Changing an antibody Fv against a LytTR family regulator

The target was a LytTR family transcriptional regulator from Emticicia.

Target sequence: MEKLNTIHLGGRKELPPEQIVMLKADSNYTNVYLQNGTSFIVATNLGELARRVKHLAFFRPNRSIVINLEHLKLFNTEDLQIEMQNEEVVSLSRRRTKKFKRYYRVFSQENPR

Starting Fv, with the heavy and light chains each numbered sequentially: VH: QVQLQQPGTDLVKPGASVKLSCKASGYISSYFGMHWVKQRPGQGLEWIGNIFPSSGGSNQNEKFKNKATLTVDKSSSTAYMHLSSLTSEDSAVYYCAILGYDIDYWGQGTTLTVSS VL: DIVMTQSQKFMSTSVGDRVSVTCKASQNIDDDLAWYQQKPGQSPKALIYSASRRYSGVPDRFTGSGSGTDFTLTISDVQSEDLTEYFCEQDDDMLYTFGGGTKLEIK

All structures here were computed models, and the binding outcomes drawn from them were predictions rather than measurements.

The first variant put alanine in place of heavy Gly57 and leucine in place of light Met94, and predicted binding stayed about the same. The alanine added packing against target Val106 and Phe107, but nearby heavy Ser55 lost its own contact with Phe107. The leucine rested on target Tyr103 as methionine had. The starting design remained the parent.

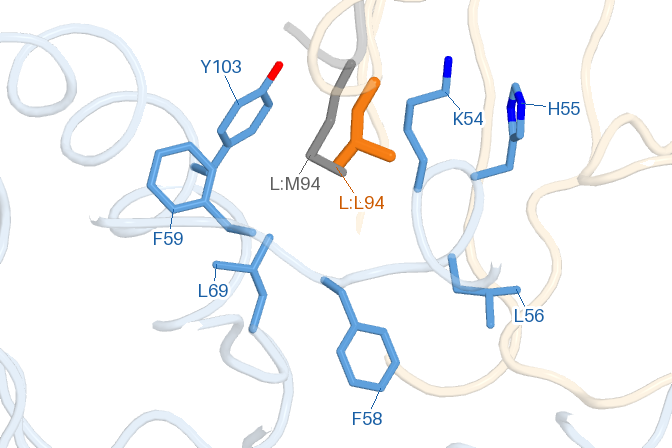
Leucine in place of light Met94 near target Tyr103, with the old side chain gray, the new one orange and target residues blue. Each close-up shows one of several predicted models, with close polar atoms joined by dashes; the description keeps to bonds found in a majority of the models.

Phenylalanine in place of heavy Ile103, with proline in place of light Leu95, was predicted to weaken binding greatly. The phenylalanine still met target Leu4, but proline gave up leucine's packing against target Arg102, and light Tyr96 lost its hydrogen bond to target His55. Proline's constrained backbone may have distorted CDR-L3, though either change could have been responsible.

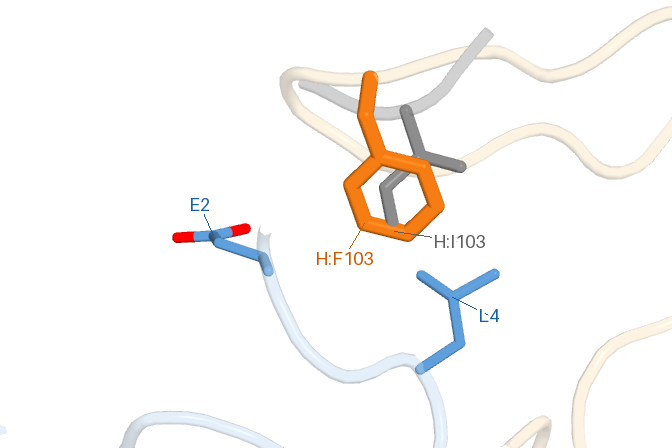
Phenylalanine in place of heavy Ile103, beside target Glu2 and Leu4.

The next variant had phenylalanine in place of heavy Ser29, glutamine in place of heavy Tyr31 and lysine in place of heavy Tyr105. It was predicted to destabilize the complex severely. Heavy Tyr31 had covered a largely nonpolar target patch including Pro17, Leu56 and Phe58, which the polar glutamine only skimmed. The other changes removed a backbone hydrogen bond with target Leu4 and a hydrogen bond to target Glu2, and the antibody shifted position.

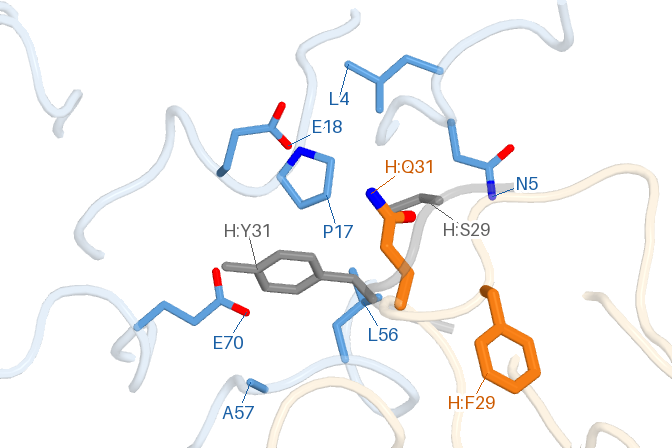
Glutamine in place of heavy Tyr31 and phenylalanine in place of heavy Ser29, near target Leu4, Pro17 and Leu56.

With phenylalanine in place of heavy Tyr31, lysine in place of heavy Phe52 and phenylalanine in place of light Tyr96, binding was predicted to weaken sharply. The antibody could not be placed reliably, so its new contacts were unknown. In the parent, the tyrosines had hydrogen-bonded to target Asn68 and His55, while heavy Phe52 lay against target Leu56, Ala57 and Phe107, probably a poor setting for a charge.

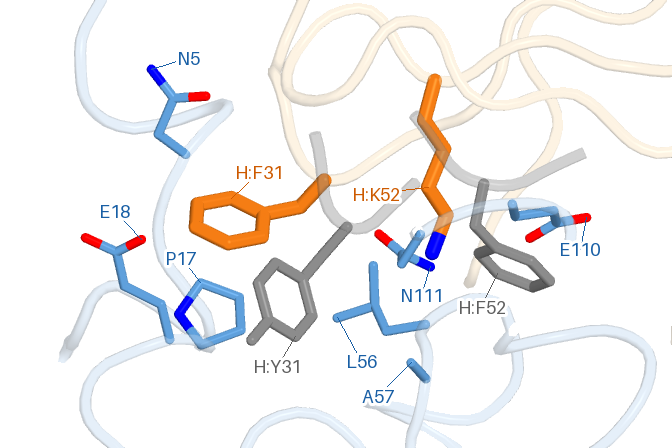
Phenylalanine in place of heavy Tyr31 and lysine in place of heavy Phe52, with target Pro17, Leu56 and Ala57.

Glutamate in place of heavy Phe32 and leucine in place of light Arg53 were together predicted to destabilize the complex. The phenylalanine had spanned target Leu4 and Leu56, whereas glutamate reached only Leu56, and the arginine's salt bridge to target Glu48 disappeared. Both an acid beside leucines and a lost charge pair were plausible costs.

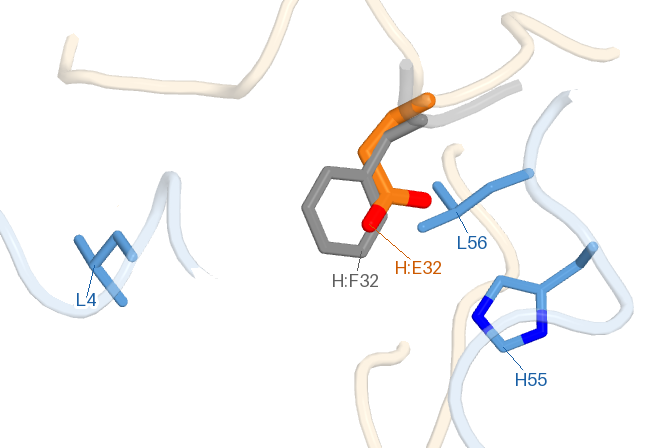
Glutamate in place of heavy Phe32, near target Leu4, His55 and Leu56.

A variant with valine in place of heavy Phe52 and threonine in place of heavy Ile103 was predicted to weaken binding. Valine still touched target Phe107 but fell short of Leu56 and Ala57, and threonine let go of target Leu4. Both changes left hydrophobic target surface less covered, a likely reason for the decline.

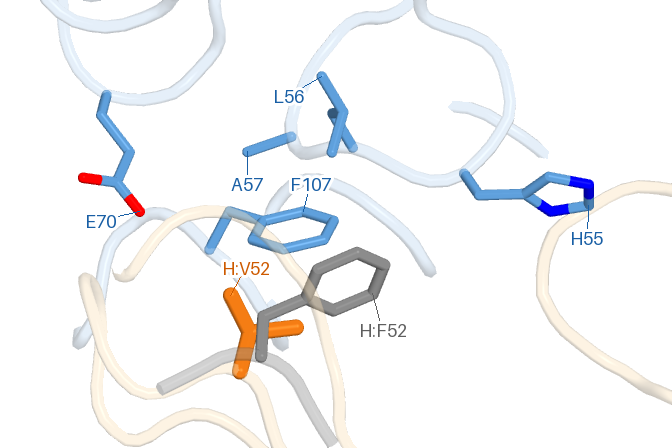
Valine in place of heavy Phe52, near target Leu56, Ala57 and Phe107.

Tryptophan in place of heavy Tyr101, with valine in place of light Ser50, made little difference to predicted binding. Tryptophan lost the hydrogen bond to target Glu48 but kept a ring against target Arg51 and Arg52, and valine added contact with Arg51. Aromatic rings pair well with arginine, so the ring may have mattered more than the hydroxyl. Neither change was kept.

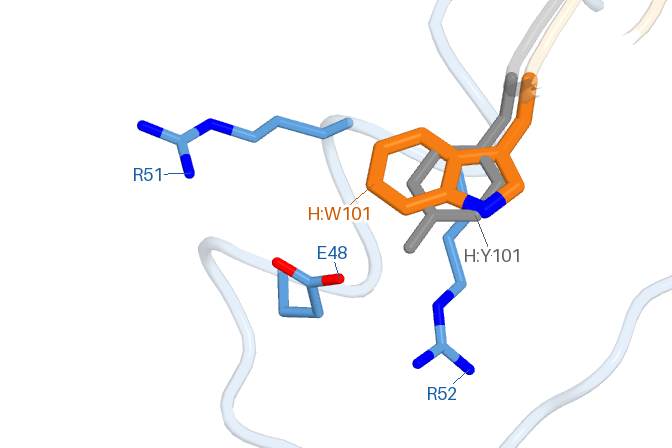
Tryptophan in place of heavy Tyr101, beside target Glu48, Arg51 and Arg52.

Asparagine in place of heavy Phe52 and histidine in place of light Asp93 were predicted to destabilize the complex greatly. No dependable binding arrangement emerged to explain why. The changes removed the ring that had met target Leu56, Ala57 and Phe107, along with an acid beside target Lys99.

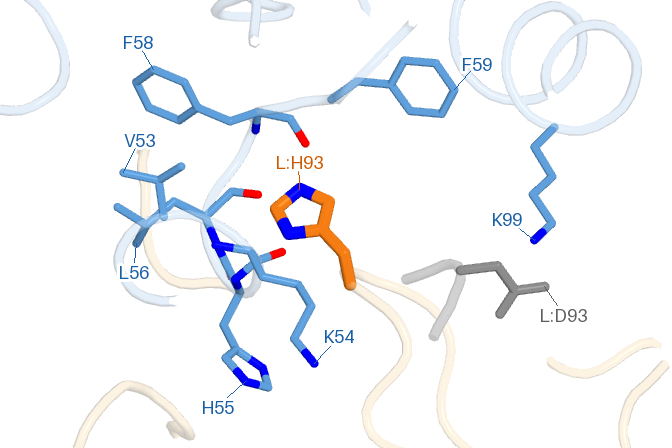
Histidine in place of light Asp93, overlaid on the parent's pose near target Lys54, His55 and Lys99.

Tyrosine in place of heavy Phe32, with alanine in place of heavy Ser58, was predicted to strengthen binding. Tyrosine preserved the aromatic packing against target Leu4 and Leu56, and alanine, like serine, only grazed target Val106. The contacts did not explain the gain or show which change produced it. This variant became the parent.

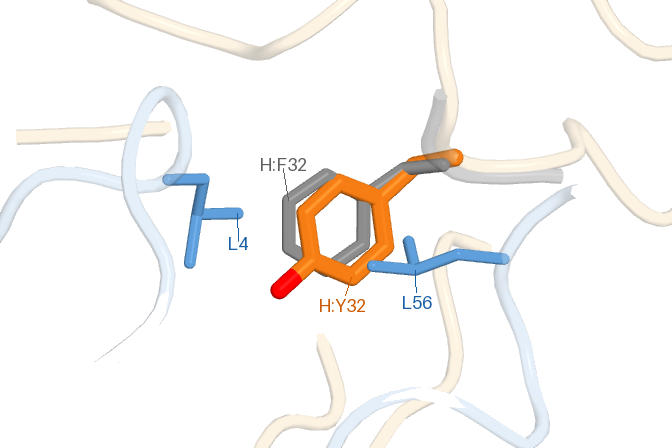
Tyrosine in place of heavy Phe32, beside target Leu4 and Leu56.

Next came leucine in place of heavy Tyr31, histidine in place of heavy Ile103 and valine in place of light Leu33, a combination predicted to stabilize the complex. The new leucine gave up target Phe58 and Asn68 but retained Pro17, Glu18, Leu56 and Glu70, and formed a backbone hydrogen bond with target Ala57. Histidine met target Glu2 instead of Leu4, while the valine made no lasting contact. Heavy Tyr27 also gained a backbone hydrogen bond with target Asn5. CDR-H1 may have settled more snugly, but no single change could be credited. All three were carried into the new parent.

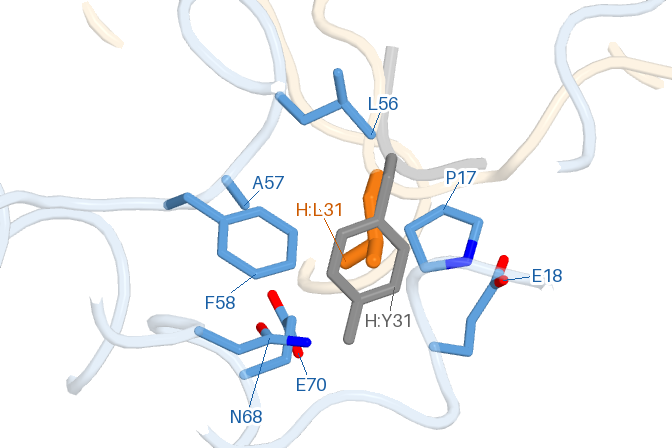
Leucine in place of heavy Tyr31, among target Pro17, Glu18, Leu56, Ala57 and Glu70.

Lysine in place of heavy Ile28, leucine in place of heavy Phe52 and lysine in place of heavy Ser55 were predicted to weaken binding substantially. Heavy Lys55 traded a hydrogen bond to target Glu70 for a salt bridge to target Glu110. Heavy Leu52 no longer reached target Ala57, heavy Lys28 dropped the packing against target Leu4, and heavy Tyr27 lost its backbone pairing with target Leu4 and Asn5. The new salt bridge apparently could not repay these losses.

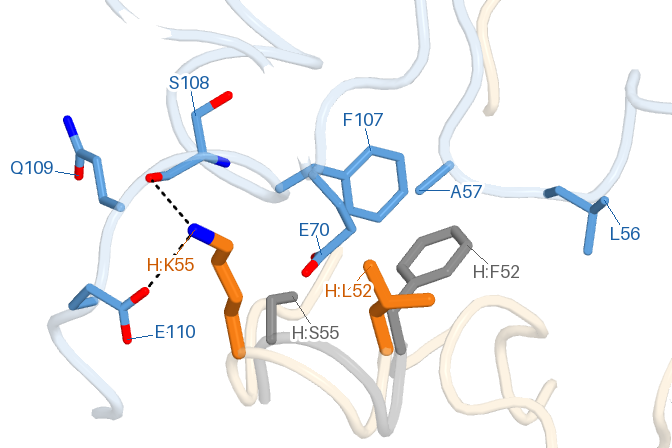
Lysine in place of heavy Ser55 and leucine in place of heavy Phe52, near target Glu70, Phe107 and Glu110.

Another variant carried phenylalanine in place of both heavy Leu31 and heavy His103, plus leucine in place of light Met94. It was predicted to destabilize the complex. Heavy Phe31 lost contact with target Leu56 and the backbone bond with Ala57, suggesting that the ring fitted less well than leucine. Heavy Phe103 touched target Leu4 instead of Glu2, and light Leu94 kept target Tyr103 but lost Phe107.

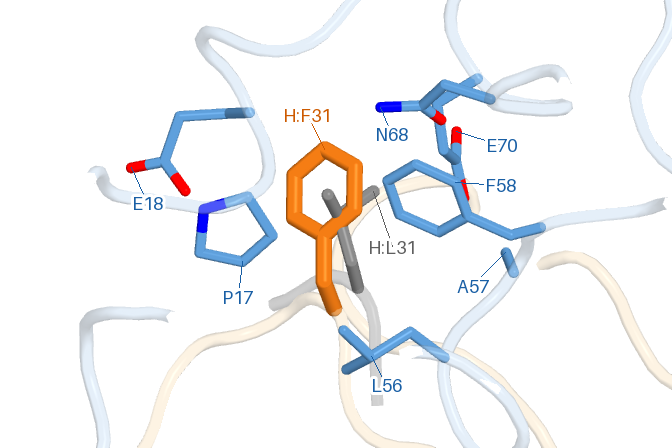
Phenylalanine in place of heavy Leu31, near target Pro17, Leu56 and Ala57.

Predicted binding was essentially unchanged with glycine in place of heavy Ser30 and leucine in place of light Met94. Glycine lost a backbone hydrogen bond to target Glu18, while leucine exchanged packing against target Phe107 for a backbone hydrogen bond to target Tyr103. Gains and losses may have balanced, and the parent was retained.

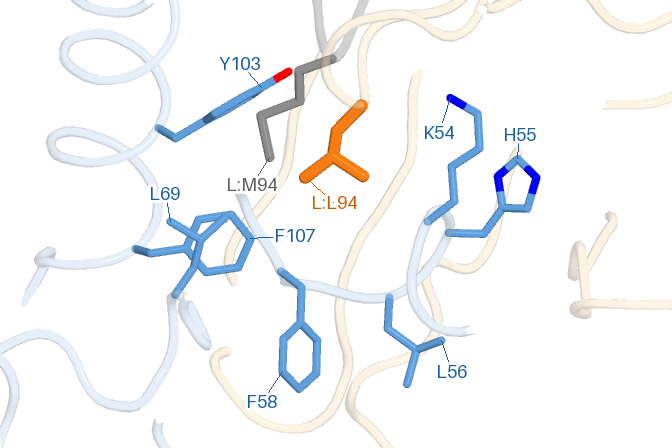
Leucine in place of light Met94, near target Tyr103 and Phe107.

Aspartate in place of heavy Ser30, with arginine in place of heavy Asn59, was predicted to weaken binding. Aspartate lost the backbone hydrogen bond to target Glu18. Arginine reached target Tyr103, but light Met94 and Leu95 lost their packing against target Phe107 and Arg102, respectively. Repulsion may have contributed, since the acid was introduced near target Glu18 and the base near target Arg102.

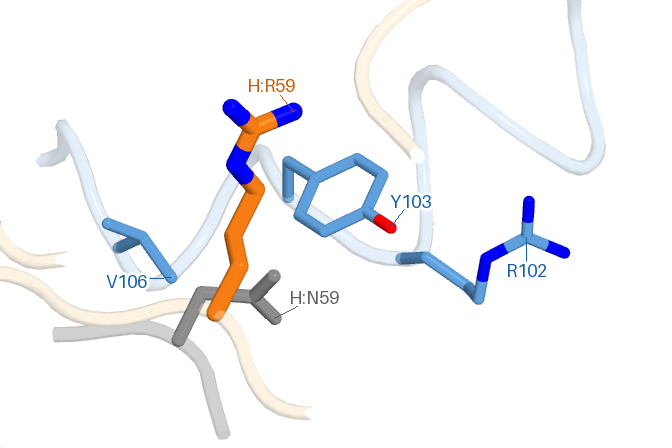
Arginine in place of heavy Asn59, beside target Arg102, Tyr103 and Val106.

Asparagine in place of heavy Ser54 and glutamate in place of light Asp93 left the complex's predicted stability about level. Each inherited its predecessor's role, with asparagine hydrogen-bonding to target Glu70 and glutamate lying against target Lys99. Similar chemistry seemed to be tolerated at both sites, and the parent stayed.

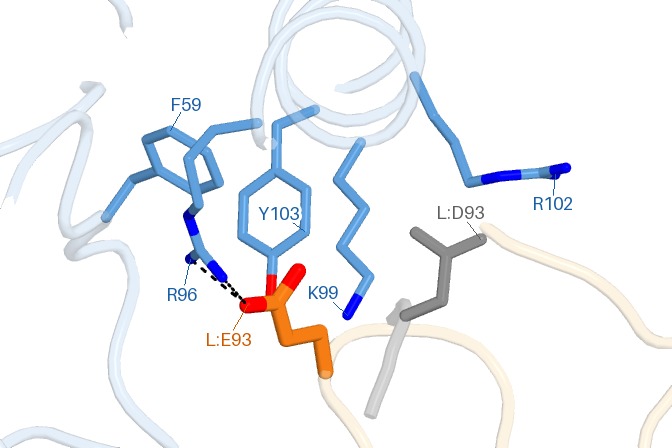
Glutamate in place of light Asp93, near target Lys99, Arg102 and Tyr103.

Aspartate in place of heavy Asn59, with lysine in place of light Tyr96, was predicted neither to strengthen nor to weaken binding appreciably. Aspartate formed a salt bridge with target Arg102, which asparagine had only brushed. Lysine surrendered tyrosine's hydrogen bond and packing with target His55. The effects may have cancelled, and neither change was adopted.

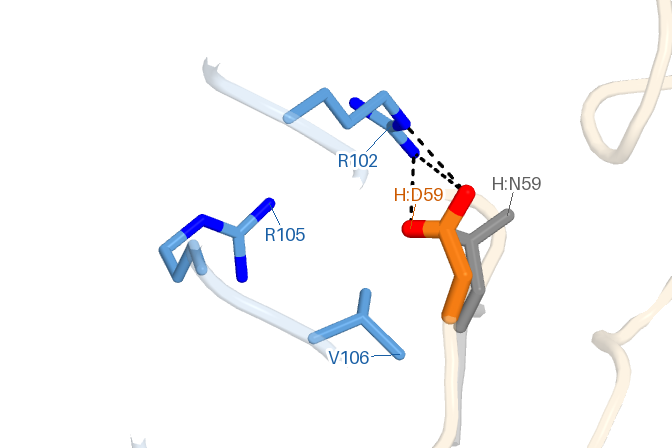
Aspartate in place of heavy Asn59, beside target Arg102, Arg105 and Val106.

Together, lysine in place of heavy Tyr32, glycine in place of light Asp91 and arginine in place of light Leu95 were predicted to destabilize the complex severely. Lysine lost the ring's contact with target Leu4, and heavy Tyr27 lost its backbone-to-backbone pairing with the target. Glycine removed a salt bridge to target Lys54, and arginine brought a positive charge close to target Arg102. Any of these could have hurt.

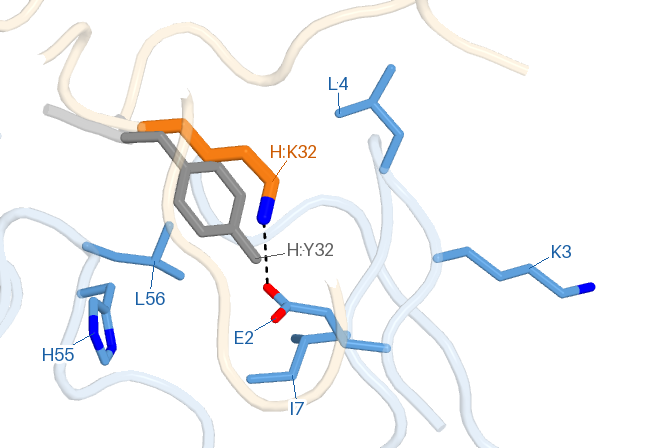
Lysine in place of heavy Tyr32, near target Leu4, His55 and Leu56.

With isoleucine in place of heavy Leu31 and serine in place of heavy Tyr101, binding was predicted to weaken greatly. Isoleucine kept leucine's contacts and added target Phe58. Serine still touched target Arg52 and hydrogen-bonded to Glu2, but lost Glu48 and Arg51. This pointed to the missing ring as the likelier cause, although the changes were not tested separately.

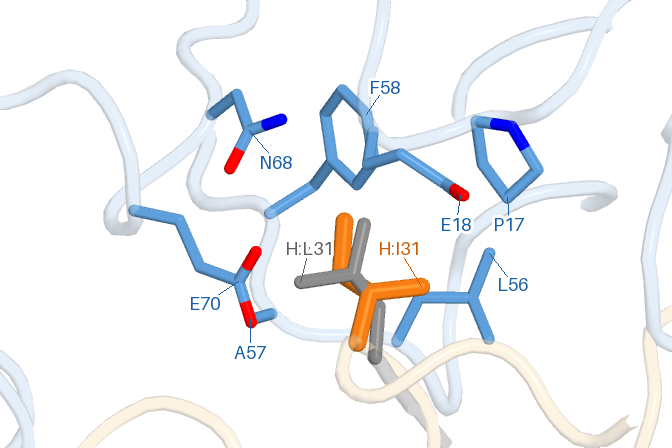
Isoleucine in place of heavy Leu31, among target Pro17, Leu56, Ala57 and Phe58.

The best design overall was the tenth variant, which was predicted to bind more strongly than the starting Fv. It differed from the start by heavy Leu31, Tyr32, Ala58 and His103 and light Val33.

Its sequence: VH: QVQLQQPGTDLVKPGASVKLSCKASGYISSLYGMHWVKQRPGQGLEWIGNIFPSSGGANQNEKFKNKATLTVDKSSSTAYMHLSSLTSEDSAVYYCAILGYDHDYWGQGTTLTVSS VL: DIVMTQSQKFMSTSVGDRVSVTCKASQNIDDDVAWYQQKPGQSPKALIYSASRRYSGVPDRFTGSGSGTDFTLTISDVQSEDLTEYFCEQDDDMLYTFGGGTKLEIK

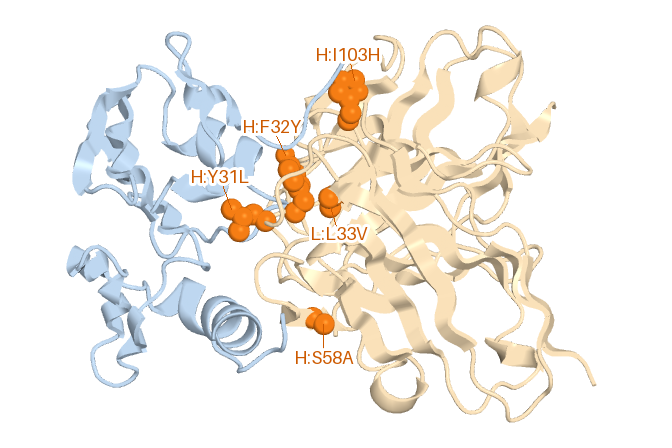
The whole final complex, with the target pale blue, the binder pale orange and side chains that differ from the start as orange spheres.

Because changes always came in groups, the preferences of single positions remained inferences. The predictions favored a CDR-H1 whose backbone paired with target Leu4, Asn5 and Ala57, with leucine at heavy 31 and an aromatic ring at heavy 32 spanning target Leu4 and Leu56. They also favored phenylalanine at heavy 52 against target Ala57 and Phe107, and tyrosine or tryptophan at heavy 101 against target Arg51 and Arg52. Around these, the best design had histidine at heavy 103 beside target Glu2, small polar residues at heavy 54 and 55 for target Glu70, leucine at light 95 against target Arg102, and light-chain acids facing target Lys54, Arg95 and Lys99.

The predictions disfavored variants that put a charge at heavy 32, removed the ring at heavy 52 or 101, placed phenylalanine at heavy 103, or added a positive charge near target Arg102. New contacts elsewhere did not rescue variants that disrupted the CDR-H1 backbone pairing.